The target is a Smr/MutS family protein from Verrucomicrobiota, possibly just one domain of it. The binder is a small helical protein.

Target sequence: MNDDAPADQPAAAAREPEPVRLPITGELDLHTFRPSEVAALLEDYFAECARAGIFSVRVVHGKGTGALRETVHALLRRSSRAASFRLGDETSGGWGATIVALRRK
Starting binder: MDLAELLKLLKESQKRSRVYGDLLAQQLFLEAKEAGELNEKGKKFSKEKAKSFIDSIKKNAPEEKDKEILEALLERLKEDVDWMFDNN

This is the structural model for those sequences.
Amino acid sequence: MNDDAPADQPAAAAREPEPVRLPITGELDLHTFRPSEVAALLEDYFAECARAGIFSVRVVHGKGTGALRETVHALLRRSSRAASFRLGDETSGGWGATIVALRRK
Amino acid sequence: MDLAELLKLLKESQKRSRVYGDLLAQQLFLEAKEAGELNEKGKKFSKEKAKSFIDSIKKNAPEEKDKEILEALLERLKEDVDWMFDNN
Repeated sequence: MNDDAPADQPAAAAREPEPVRLPITGELDLHTFRPSEVAALLEDYFAECARAGIFSVRVVHGKGTGALRETVHALLRRSSRAASFRLGDETSGGWGATIVALRRK
Repeated sequence: MDLAELLKLLKESQKRSRVYGDLLAQQLFLEAKEAGELNEKGKKFSKEKAKSFIDSIKKNAPEEKDKEILEALLERLKEDVDWMFDNN
């Protein structure tokens, strides 16, 4: 445990570290949520990602008809936390996911 | 998912961000849906078993503290899981 931020923990691989934010992994799958919740869910998740030091977030929306994807992209264009985004490639979920770069401020 | 982890996420939902409760509901739904097709433990996590598991948490939690708050959080969790089963 060397040059890492002191706010985390003094020993990165020490005895039983608590699961680090079990649900805040940098990946968010939207397919099970009510459409009315998506806007708030994205912003809340981005806020928690930033708190955890995660600034690249994979948002899974599926390929389907593209309706959820377009909803997500419209929200990302207005989001104060999203600096940029792109559809995934073969290694990051393809067109069923969007990769979001979060602003570091 | 064990009881201690579930209670931790419910408290984070109340104290920090609703997103923790949302993600907990999703995890419970996905675990119950997947396991319900293949084994006896998974049957506890099908729709009715997931709701029964949530109800059983009230019986197993300390009755002395925060019971009304815990009950409200658990009812919301059931509502979210129920919706997920009905729409997925």

The structures and outcomes here are all computed, not measured, and may be mistaken.

In the starting model, the binder lays helices 1, 2 and 4 against the target. On helix 1, Leu9 packs against the target's Pro23. Helix 2 supplies much of the contact: Val19 lies on Asp44 and Tyr45, Tyr20 hydrogen-bonds to Glu48, Arg18 forms a salt bridge with Glu37, and Gln26 hydrogen-bonds to Thr32 and to the backbone of Asp29. On helix 4, Trp83 covers Phe33, Arg34 and Pro35, while Asp80 pairs with Arg34.

This design is the first baseline. A variant replaces it only if predicted to be better.

## Variant 1: Glu5, Leu9, Asn88

Q: The mutations are Glu5 to Leu, Leu9 to Val and Asn88 to Asp. Leu9 packs on the target's Pro23; Glu5 grazes Leu22, and Asn88 grazes His31 and Thr32. How should this variant be ranked against the baseline in binding the target?

A: Far below it, by prediction, so the baseline stays. The model no longer places the binder reliably, leaving no new contacts to read. Valine is smaller than leucine and may cover Pro23 less well, but the three mutations can't be separated.

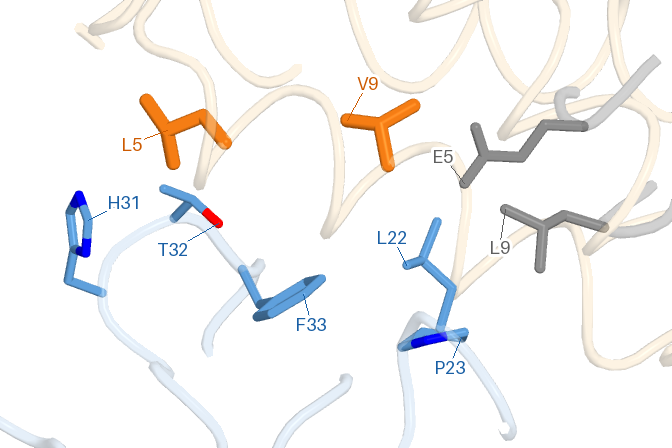
Leu9 to Val and Glu5 to Leu near the target's Leu22 and Pro23, with the variant laid onto the earlier pose; old side chains are gray, new ones orange and target residues blue. The close-ups each come from a single predicted structure, whose polar contacts are dashed; the discussion ignores those that don't recur across predictions.

## Variant 2: Lys8, Val19

Q: Lys8 to Asp reverses a charge on helix 1 that has no steady target contact. Val19 to Ile enlarges a side chain resting on the target's Asp44 and Tyr45. Is the combined effect on affinity positive, negative or null?

A: Negative, and large, by prediction; the baseline is kept. No dependable pose emerges. The extra bulk at position 19 may fit poorly, though the charge reversal could equally be responsible.

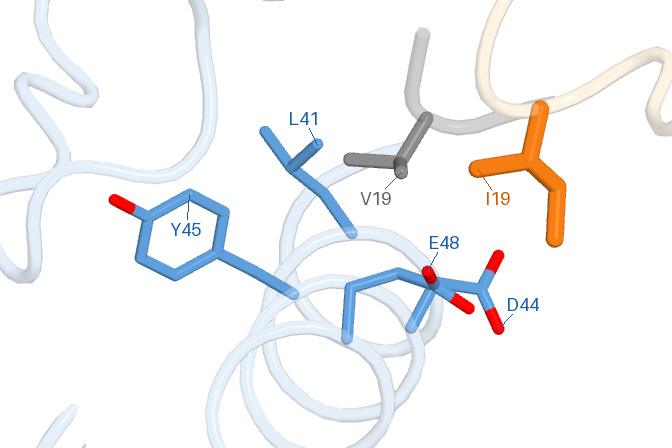
Val19 to Ile beside the target's Asp44 and Tyr45, laid onto the earlier pose.

## Variant 3: Glu5, Phe29

Q: Glu5 to Ser alters a residue that only brushes the target's Leu22. Phe29 to His alters one that packs on Thr32. What does the pair do to the binder's affinity for the target?

A: It is predicted to lower it greatly, and the baseline holds. The binding pose is lost from the model. Histidine is more polar than phenylalanine, so it may pack less well here, but Ser5 arrived alongside it.

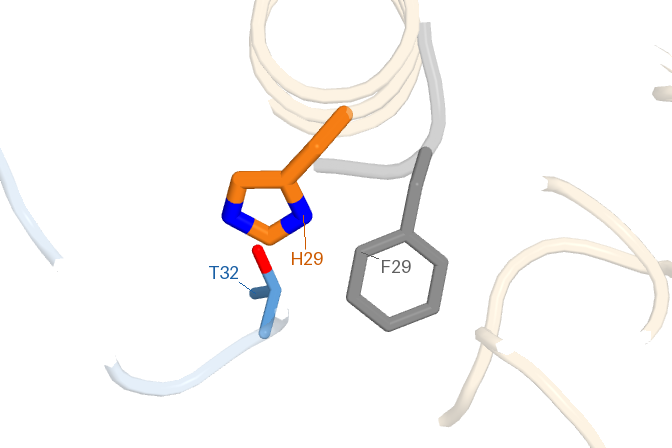
Phe29 to His beside the target's Thr32, laid onto the earlier pose.

## Variant 4: Arg76, Trp83

Q: Both mutations are on helix 4. Arg76 to Lys changes a residue without steady target contact; Trp83 to Tyr changes one that packs on the target's Phe33, Arg34 and Pro35. How should this variant be ranked against the baseline?

A: Above it, by prediction. Both mutations carry forward into a new baseline. Tyr83 now packs only on Arg34, Lys76 sits near that same like-charged residue, and Val19 loses Asp44. These contacts don't explain the gain.

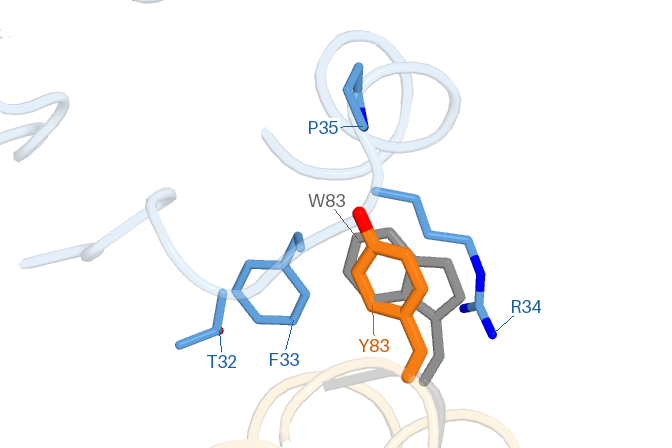
Trp83 to Tyr near the target's Phe33, Arg34 and Pro35.

## Variant 5: Ser17, Val19

Q: Ser17 to Ala changes a loop residue packed on the target's Glu48. Val19 to Ala trims a helix 2 side chain packed on Tyr45. Is the effect on affinity positive, negative or null?

A: Negative, with a large predicted drop; the baseline remains. The model finds no trustworthy pose. Alanine offers little surface to Tyr45, a plausible contributor, though Ser17 changed too.

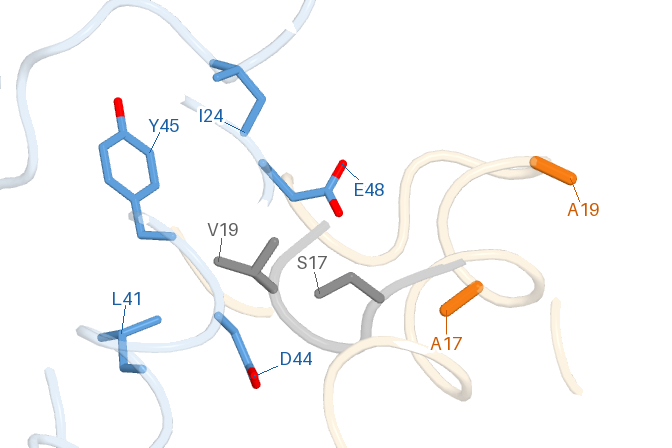
Val19 to Ala and Ser17 to Ala near the target's Asp44, Tyr45 and Glu48, laid onto the earlier pose.

## Variant 6: Glu12, Ala50, Pro62

Q: Glu12 to Lys is on helix 1, Ala50 to Ile on helix 3 and Pro62 to Lys in a loop. None of the old residues holds a steady target contact. What do these mutations do to affinity?

A: Nothing meaningful; affinity is predicted to hold about steady, and the baseline is unchanged. The new residues make no steady contact either, although Val19 regains Asp44. Positions away from the interface probably have little direct influence here.

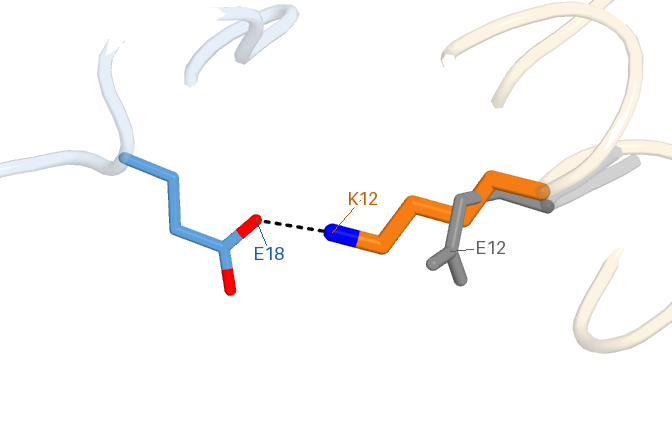
Glu12 to Lys, with the target's Glu18.

## Variant 7: Asp22, Gln26

Q: Asp22 to Phe replaces a side chain that packs on the target's Phe33 and Leu41 but sits near like-charged Glu37. Gln26 to Lys replaces one that hydrogen-bonds to Thr32 and the backbone of Asp29. How should this variant be ranked against the baseline?

A: Far below it, by prediction, so neither mutation is kept. Phe22 packs on Phe33, Glu37 and Leu41, and Lys26 gains a salt bridge with Asp29. But Lys26 loses Thr32, while Leu9 and Tyr20 both leave Pro23. The lost hydrogen bond may matter, though Phe22 may share the blame.

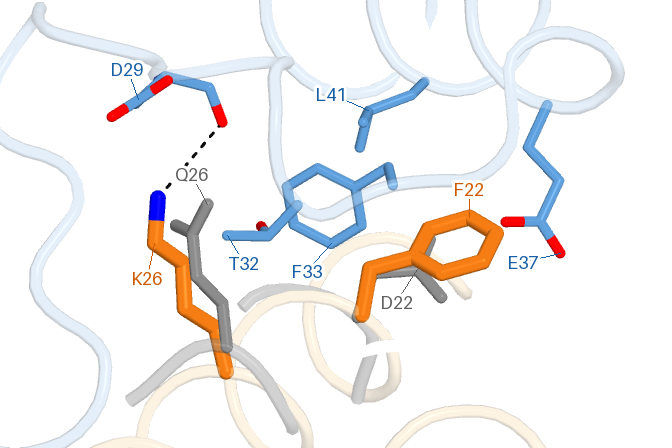
Gln26 to Lys and Asp22 to Phe near the target's Asp29, Thr32, Phe33 and Glu37.

## Variant 8: Glu5, Leu23, Glu79

Q: Glu5 to Lys alters a residue grazing the target's Arg21. Leu23 to Ala trims one packed on Pro23 and Tyr45. Glu79 to Pro alters a helix 4 residue whose backbone hydrogen-bonds to Arg34. Is the effect on affinity positive, negative or null?

A: Negative, and large, by prediction; the baseline stands. The binder has no settled position in the model. Proline tends to disrupt helices and may cost the backbone contact, but the other mutations could also contribute.

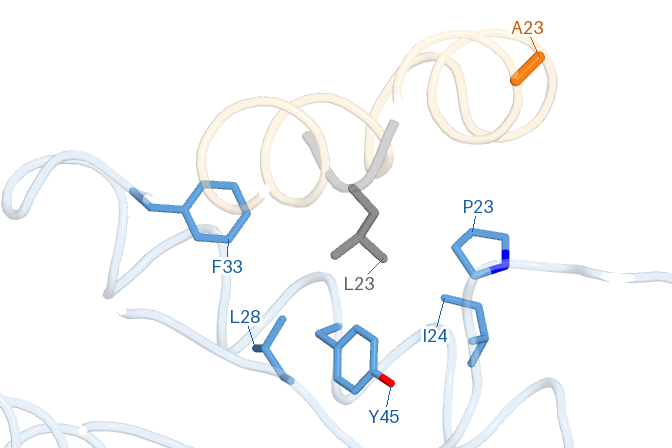
Leu23 to Ala near the target's Pro23 and Tyr45, laid onto the earlier pose.

## Variant 9: Leu23, Phe29, Lys76

Q: Leu23 to Glu, Phe29 to Lys and Lys76 to Met come together. Leu23 packs on the target's Pro23 and Tyr45, Phe29 packs on Thr32, and Lys76 lies near like-charged Arg34. What does this set do to affinity?

A: It is predicted to lower it greatly, and the baseline stays put. Again the pose can't be trusted. Placing charges where greasy side chains had packed is a likely problem, though no single mutation can be blamed.

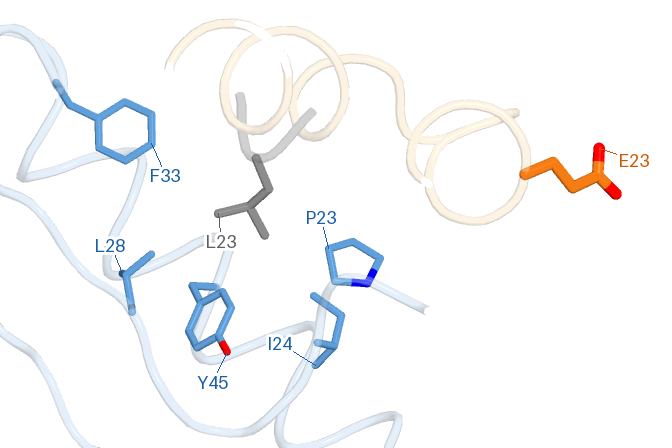
Leu23 to Glu near the target's Pro23 and Tyr45, laid onto the earlier pose.

## Variant 10: Glu5, Leu9, Val19

Q: Glu5 to Asp shortens a residue grazing the target's Arg21. Leu9 to Glu replaces one packed on Pro23, and Val19 to Leu enlarges one packed on Tyr45. How should this variant be ranked against the baseline?

A: Below it, by prediction, so the baseline is retained. The pose shifts. Leu19 reaches Asp44, Tyr45 and Glu48, but Glu9 has no steady contact, and Tyr20 loses Pro23. Charged Glu9 is a poor substitute for greasy leucine, which may outweigh the gains at position 19.

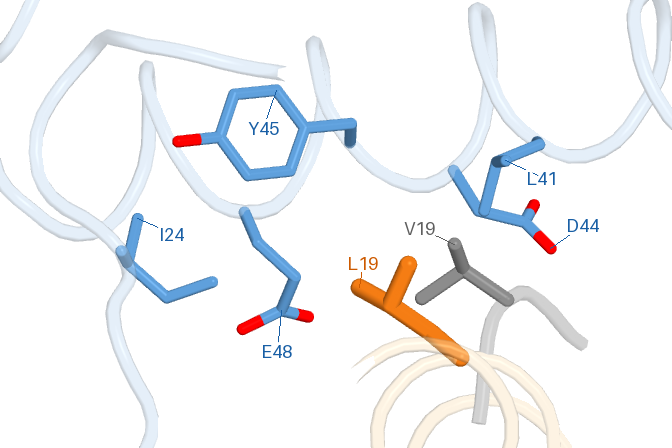
Val19 to Leu near the target's Asp44, Tyr45 and Glu48.

## Variant 11: Glu31, Ile69, Leu77

Q: Glu31 to Ser is on helix 2; Ile69 to Lys and Leu77 to Ala are on helix 4. None of the old residues steadily touches the target. Is the effect on affinity positive, negative or null?

A: Positive, by prediction. All three mutations join the baseline. They still make no steady target contact, but the pose shifts: Leu6 now packs on Val20 and Leu22, and Leu9 moves from Pro23 to Leu22. The added greasy contact may help, even as Ser17 loses Glu48 and Tyr20 loses Pro23.

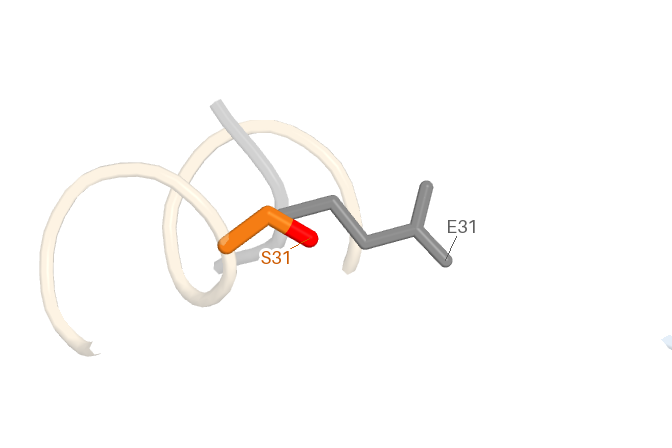
Glu31 to Ser, with the old binder laid onto the new pose and no target residue close enough to be drawn.

## Variant 12: Asp2, Ser13, Phe45

Q: Asp2 to Asn, Ser13 to Met and Phe45 to Lys all change residues without steady target contact. What do they do to affinity?

A: They are predicted to lower it greatly, and the baseline is kept. The new residues don't settle on the target either. Leu6 loses Val20, Tyr20 loses Leu22, and Asp22 comes near like-charged Glu37. Those changes don't clearly explain so large a fall.

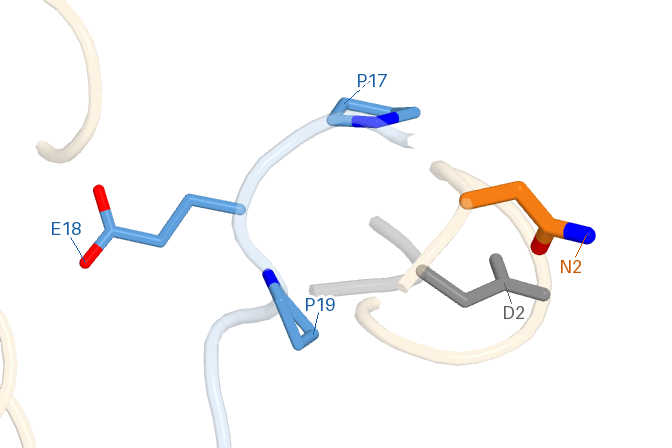
Asp2 to Asn near the target's Pro17, Glu18 and Pro19.

## Variant 13: Leu6, Phe45

Q: Leu6 to Met changes a helix 1 residue packed on the target's Val20 and Leu22. Phe45 to Tyr changes a helix 3 residue away from the target. How should this variant be ranked against the baseline?

A: Far below it, by prediction; the baseline remains. No reliable pose is left to inspect. Methionine is greasy too, but more flexible, so it may hold this patch less firmly. Tyr45 could also be involved.

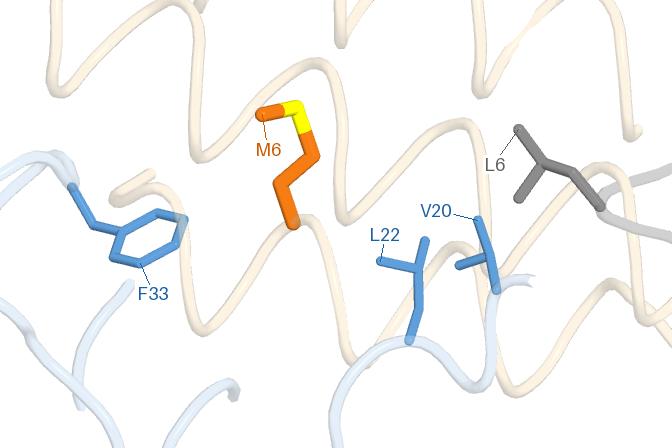
Leu6 to Met near the target's Val20 and Leu22, laid onto the earlier pose.

## Variant 14: Met1, Gln26, Glu48

Q: Met1 to Arg alters a residue brushing the target's Val20. Gln26 to Met alters one that hydrogen-bonds to Thr32 and the backbone of Asp29 and packs on Phe33. The binder's Glu48, changed to Lys, has no steady target contact. Is the effect on affinity positive, negative or null?

A: Negative, by a large predicted margin, so the baseline holds. The modelled pose falls apart. Methionine's side chain can't replace glutamine's hydrogen bonds, a likely but not isolated cause.

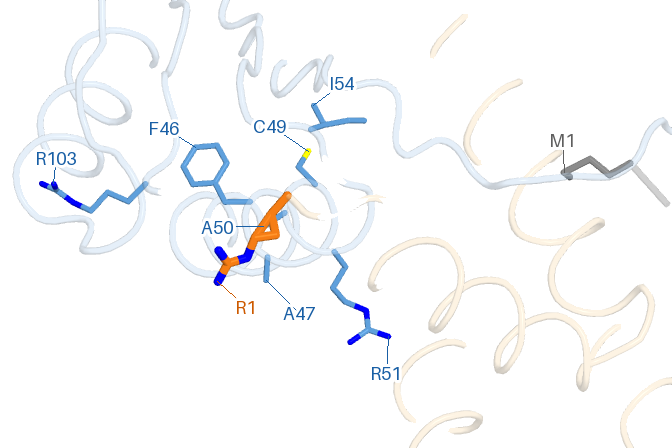
Met1 to Arg near the target's Phe46, Arg51 and Arg103, laid onto the earlier pose.

## Variant 15: Leu9, Tyr83

Q: Leu9 to Met changes a residue packed on the target's Leu22; Tyr83 to Met changes one packed on Arg34. What does the pair do to affinity?

A: It is predicted to lower it greatly, and the baseline is unchanged. The model gives no dependable placement. Methionine lacks the aromatic ring that tyrosine sets against Arg34, which may hurt, but Met9 may contribute as well.

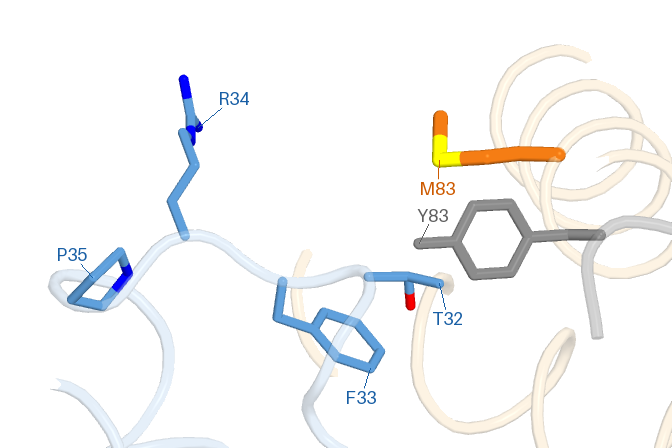
Tyr83 to Met near the target's Phe33, Arg34 and Pro35.

## Variant 16: Met1, Ser17, Lys76

Q: Met1 to Tyr alters a residue grazing the target's Val20, and Ser17 to Arg one grazing Asp44 and Glu48. Lys76 to Asn alters a residue that forms a salt bridge with Glu37, though it also sits near like-charged Arg34. How should this variant be ranked against the baseline?

A: Far below it, by prediction; none of the mutations is adopted. The pose is no longer credible. Asparagine has no charge to pair with Glu37, a possible cause among three mutations.

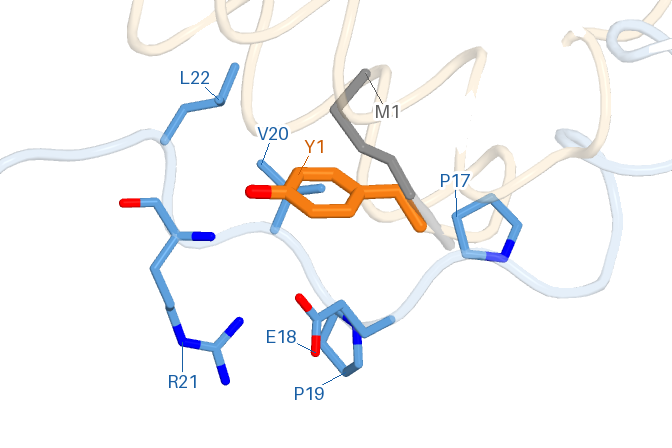
Met1 to Tyr near the target's Pro19, Val20 and Leu22, laid onto the earlier pose.

## Variant 17: Glu5, Val19, Leu23

Q: Glu5 to Val changes a residue without steady target contact. Val19 to Met changes one packed on the target's Asp44, Tyr45 and Glu48. Leu23 to Tyr changes one lightly touching Leu22, Ile24, Leu28 and Tyr45. Is the effect on affinity positive, negative or null?

A: Negative, and large, by prediction; the baseline stays. Val5 reaches Val20, Met19 adds Leu41, and Tyr23 packs on Pro23 and hydrogen-bonds to its backbone. Yet the pose shifts, and Leu6 loses Val20 and Leu22. Bulky Tyr23 may help push the binder out of place; new contacts alone don't guarantee a better prediction.

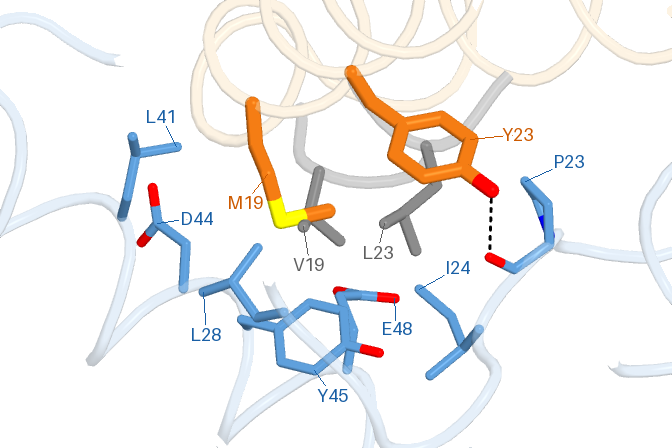
Val19 to Met and Leu23 to Tyr near the target's Pro23, Leu41, Asp44 and Tyr45.

## Variant 18: Leu3, Tyr83, Met84

Q: Leu3 to Ile changes a residue without steady target contact. Tyr83 to Phe changes one packed on the target's Arg34, and Met84 to Phe one packed on Thr32 and Phe33. What does this set do to affinity?

A: It is predicted to lower it greatly, and the baseline is kept. Phe83 still packs on Arg34, but Phe84 has no steady contact, Leu6 loses Leu22, and Arg16 loses its salt bridge with Glu48. Those losses fit the fall, without showing which mutation drives it.

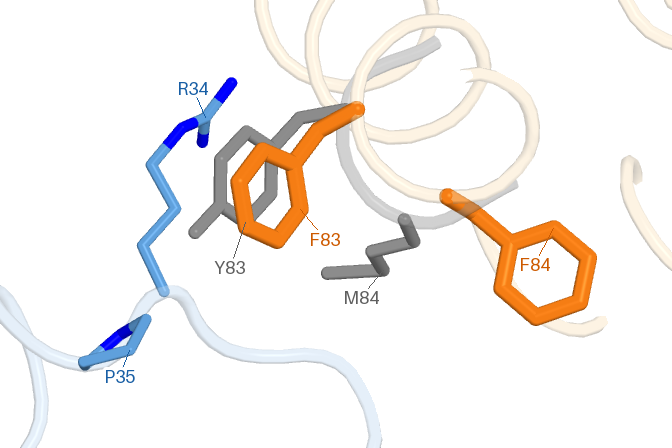
Tyr83 to Phe and Met84 to Phe near the target's Arg34 and Pro35, with the old binder laid onto the new pose.

## Variant 19: Asp2, Leu24, Phe45

Q: Asp2 to Asn and Phe45 to Lys return, now with Leu24 to Phe. Leu24 packs on the target's Leu22; the other two have no steady target contact. How should this variant be ranked against the baseline?

A: Below it, by prediction, so the baseline stands. Phe24 has no steady contact, and Leu6 loses Val20 and Leu22, while Ser17 regains Glu48. Weaker greasy packing around Leu22 may explain the drop, but Phe24 can't be singled out.

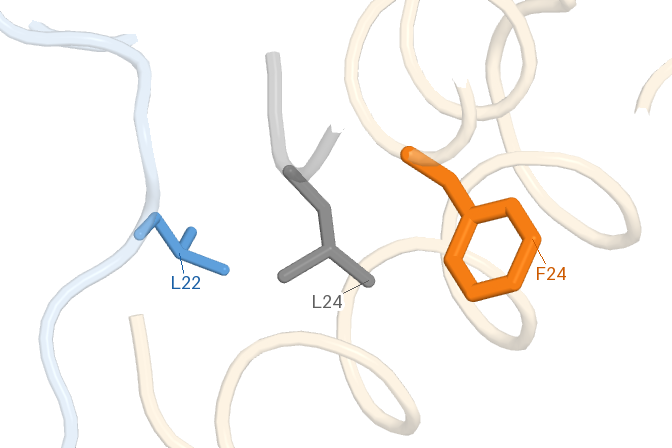
Leu24 to Phe near the target's Leu22.

## The final design

The best design overall is the baseline set by variant 11. It carries Arg76 to Lys, Trp83 to Tyr, Glu31 to Ser, Ile69 to Lys and Leu77 to Ala, and is predicted to bind far better than the start.

Final binder: MDLAELLKLLKESQKRSRVYGDLLAQQLFLSAKEAGELNEKGKKFSKEKAKSFIDSIKKNAPEEKDKEKLEALLEKAKEDVDYMFDNN

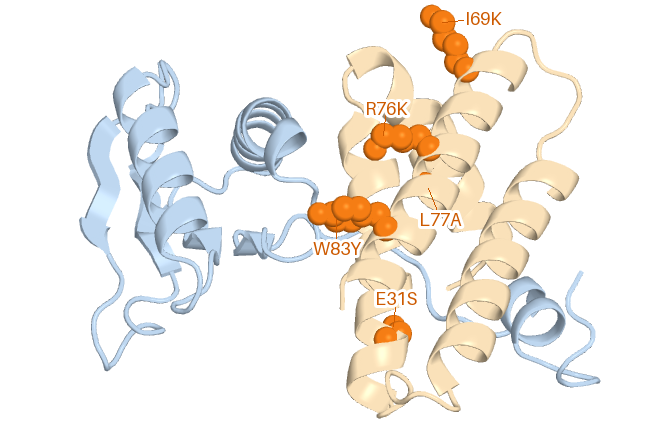
The whole final complex, with the target pale blue, the binder pale orange and the side chains that differ from the start shown as orange spheres.

## What this target wants from a binder

The predictions favor greasy, well-fitted side chains on helix 1: Leu6 and Leu9 against the target's Val20 and Leu22. On helix 2, they favor keeping Val19 beside Asp44 and Tyr45; smaller and larger replacements all came in variants that fared worse. Leucines at 23 and 24 and phenylalanine at 29 also look worth keeping.

Position 26 seems to need glutamine's hydrogen bonds to Thr32 and the backbone of Asp29. On helix 4, the predictions favor Lys76 near Glu37, Tyr83 against Arg34 and Met84 against Thr32 and Phe33. Arg16, Tyr20 and Asp80 make polar contacts in the final model, but no variant tests them directly.

Avoid charges at positions 9 and 23, and be wary of proline at 79. Don't assume that residues away from the target are free to change: one such set made no real difference, one helped and one hurt badly. Nearly all these lessons come from mutations made together, so they are leads to test one at a time.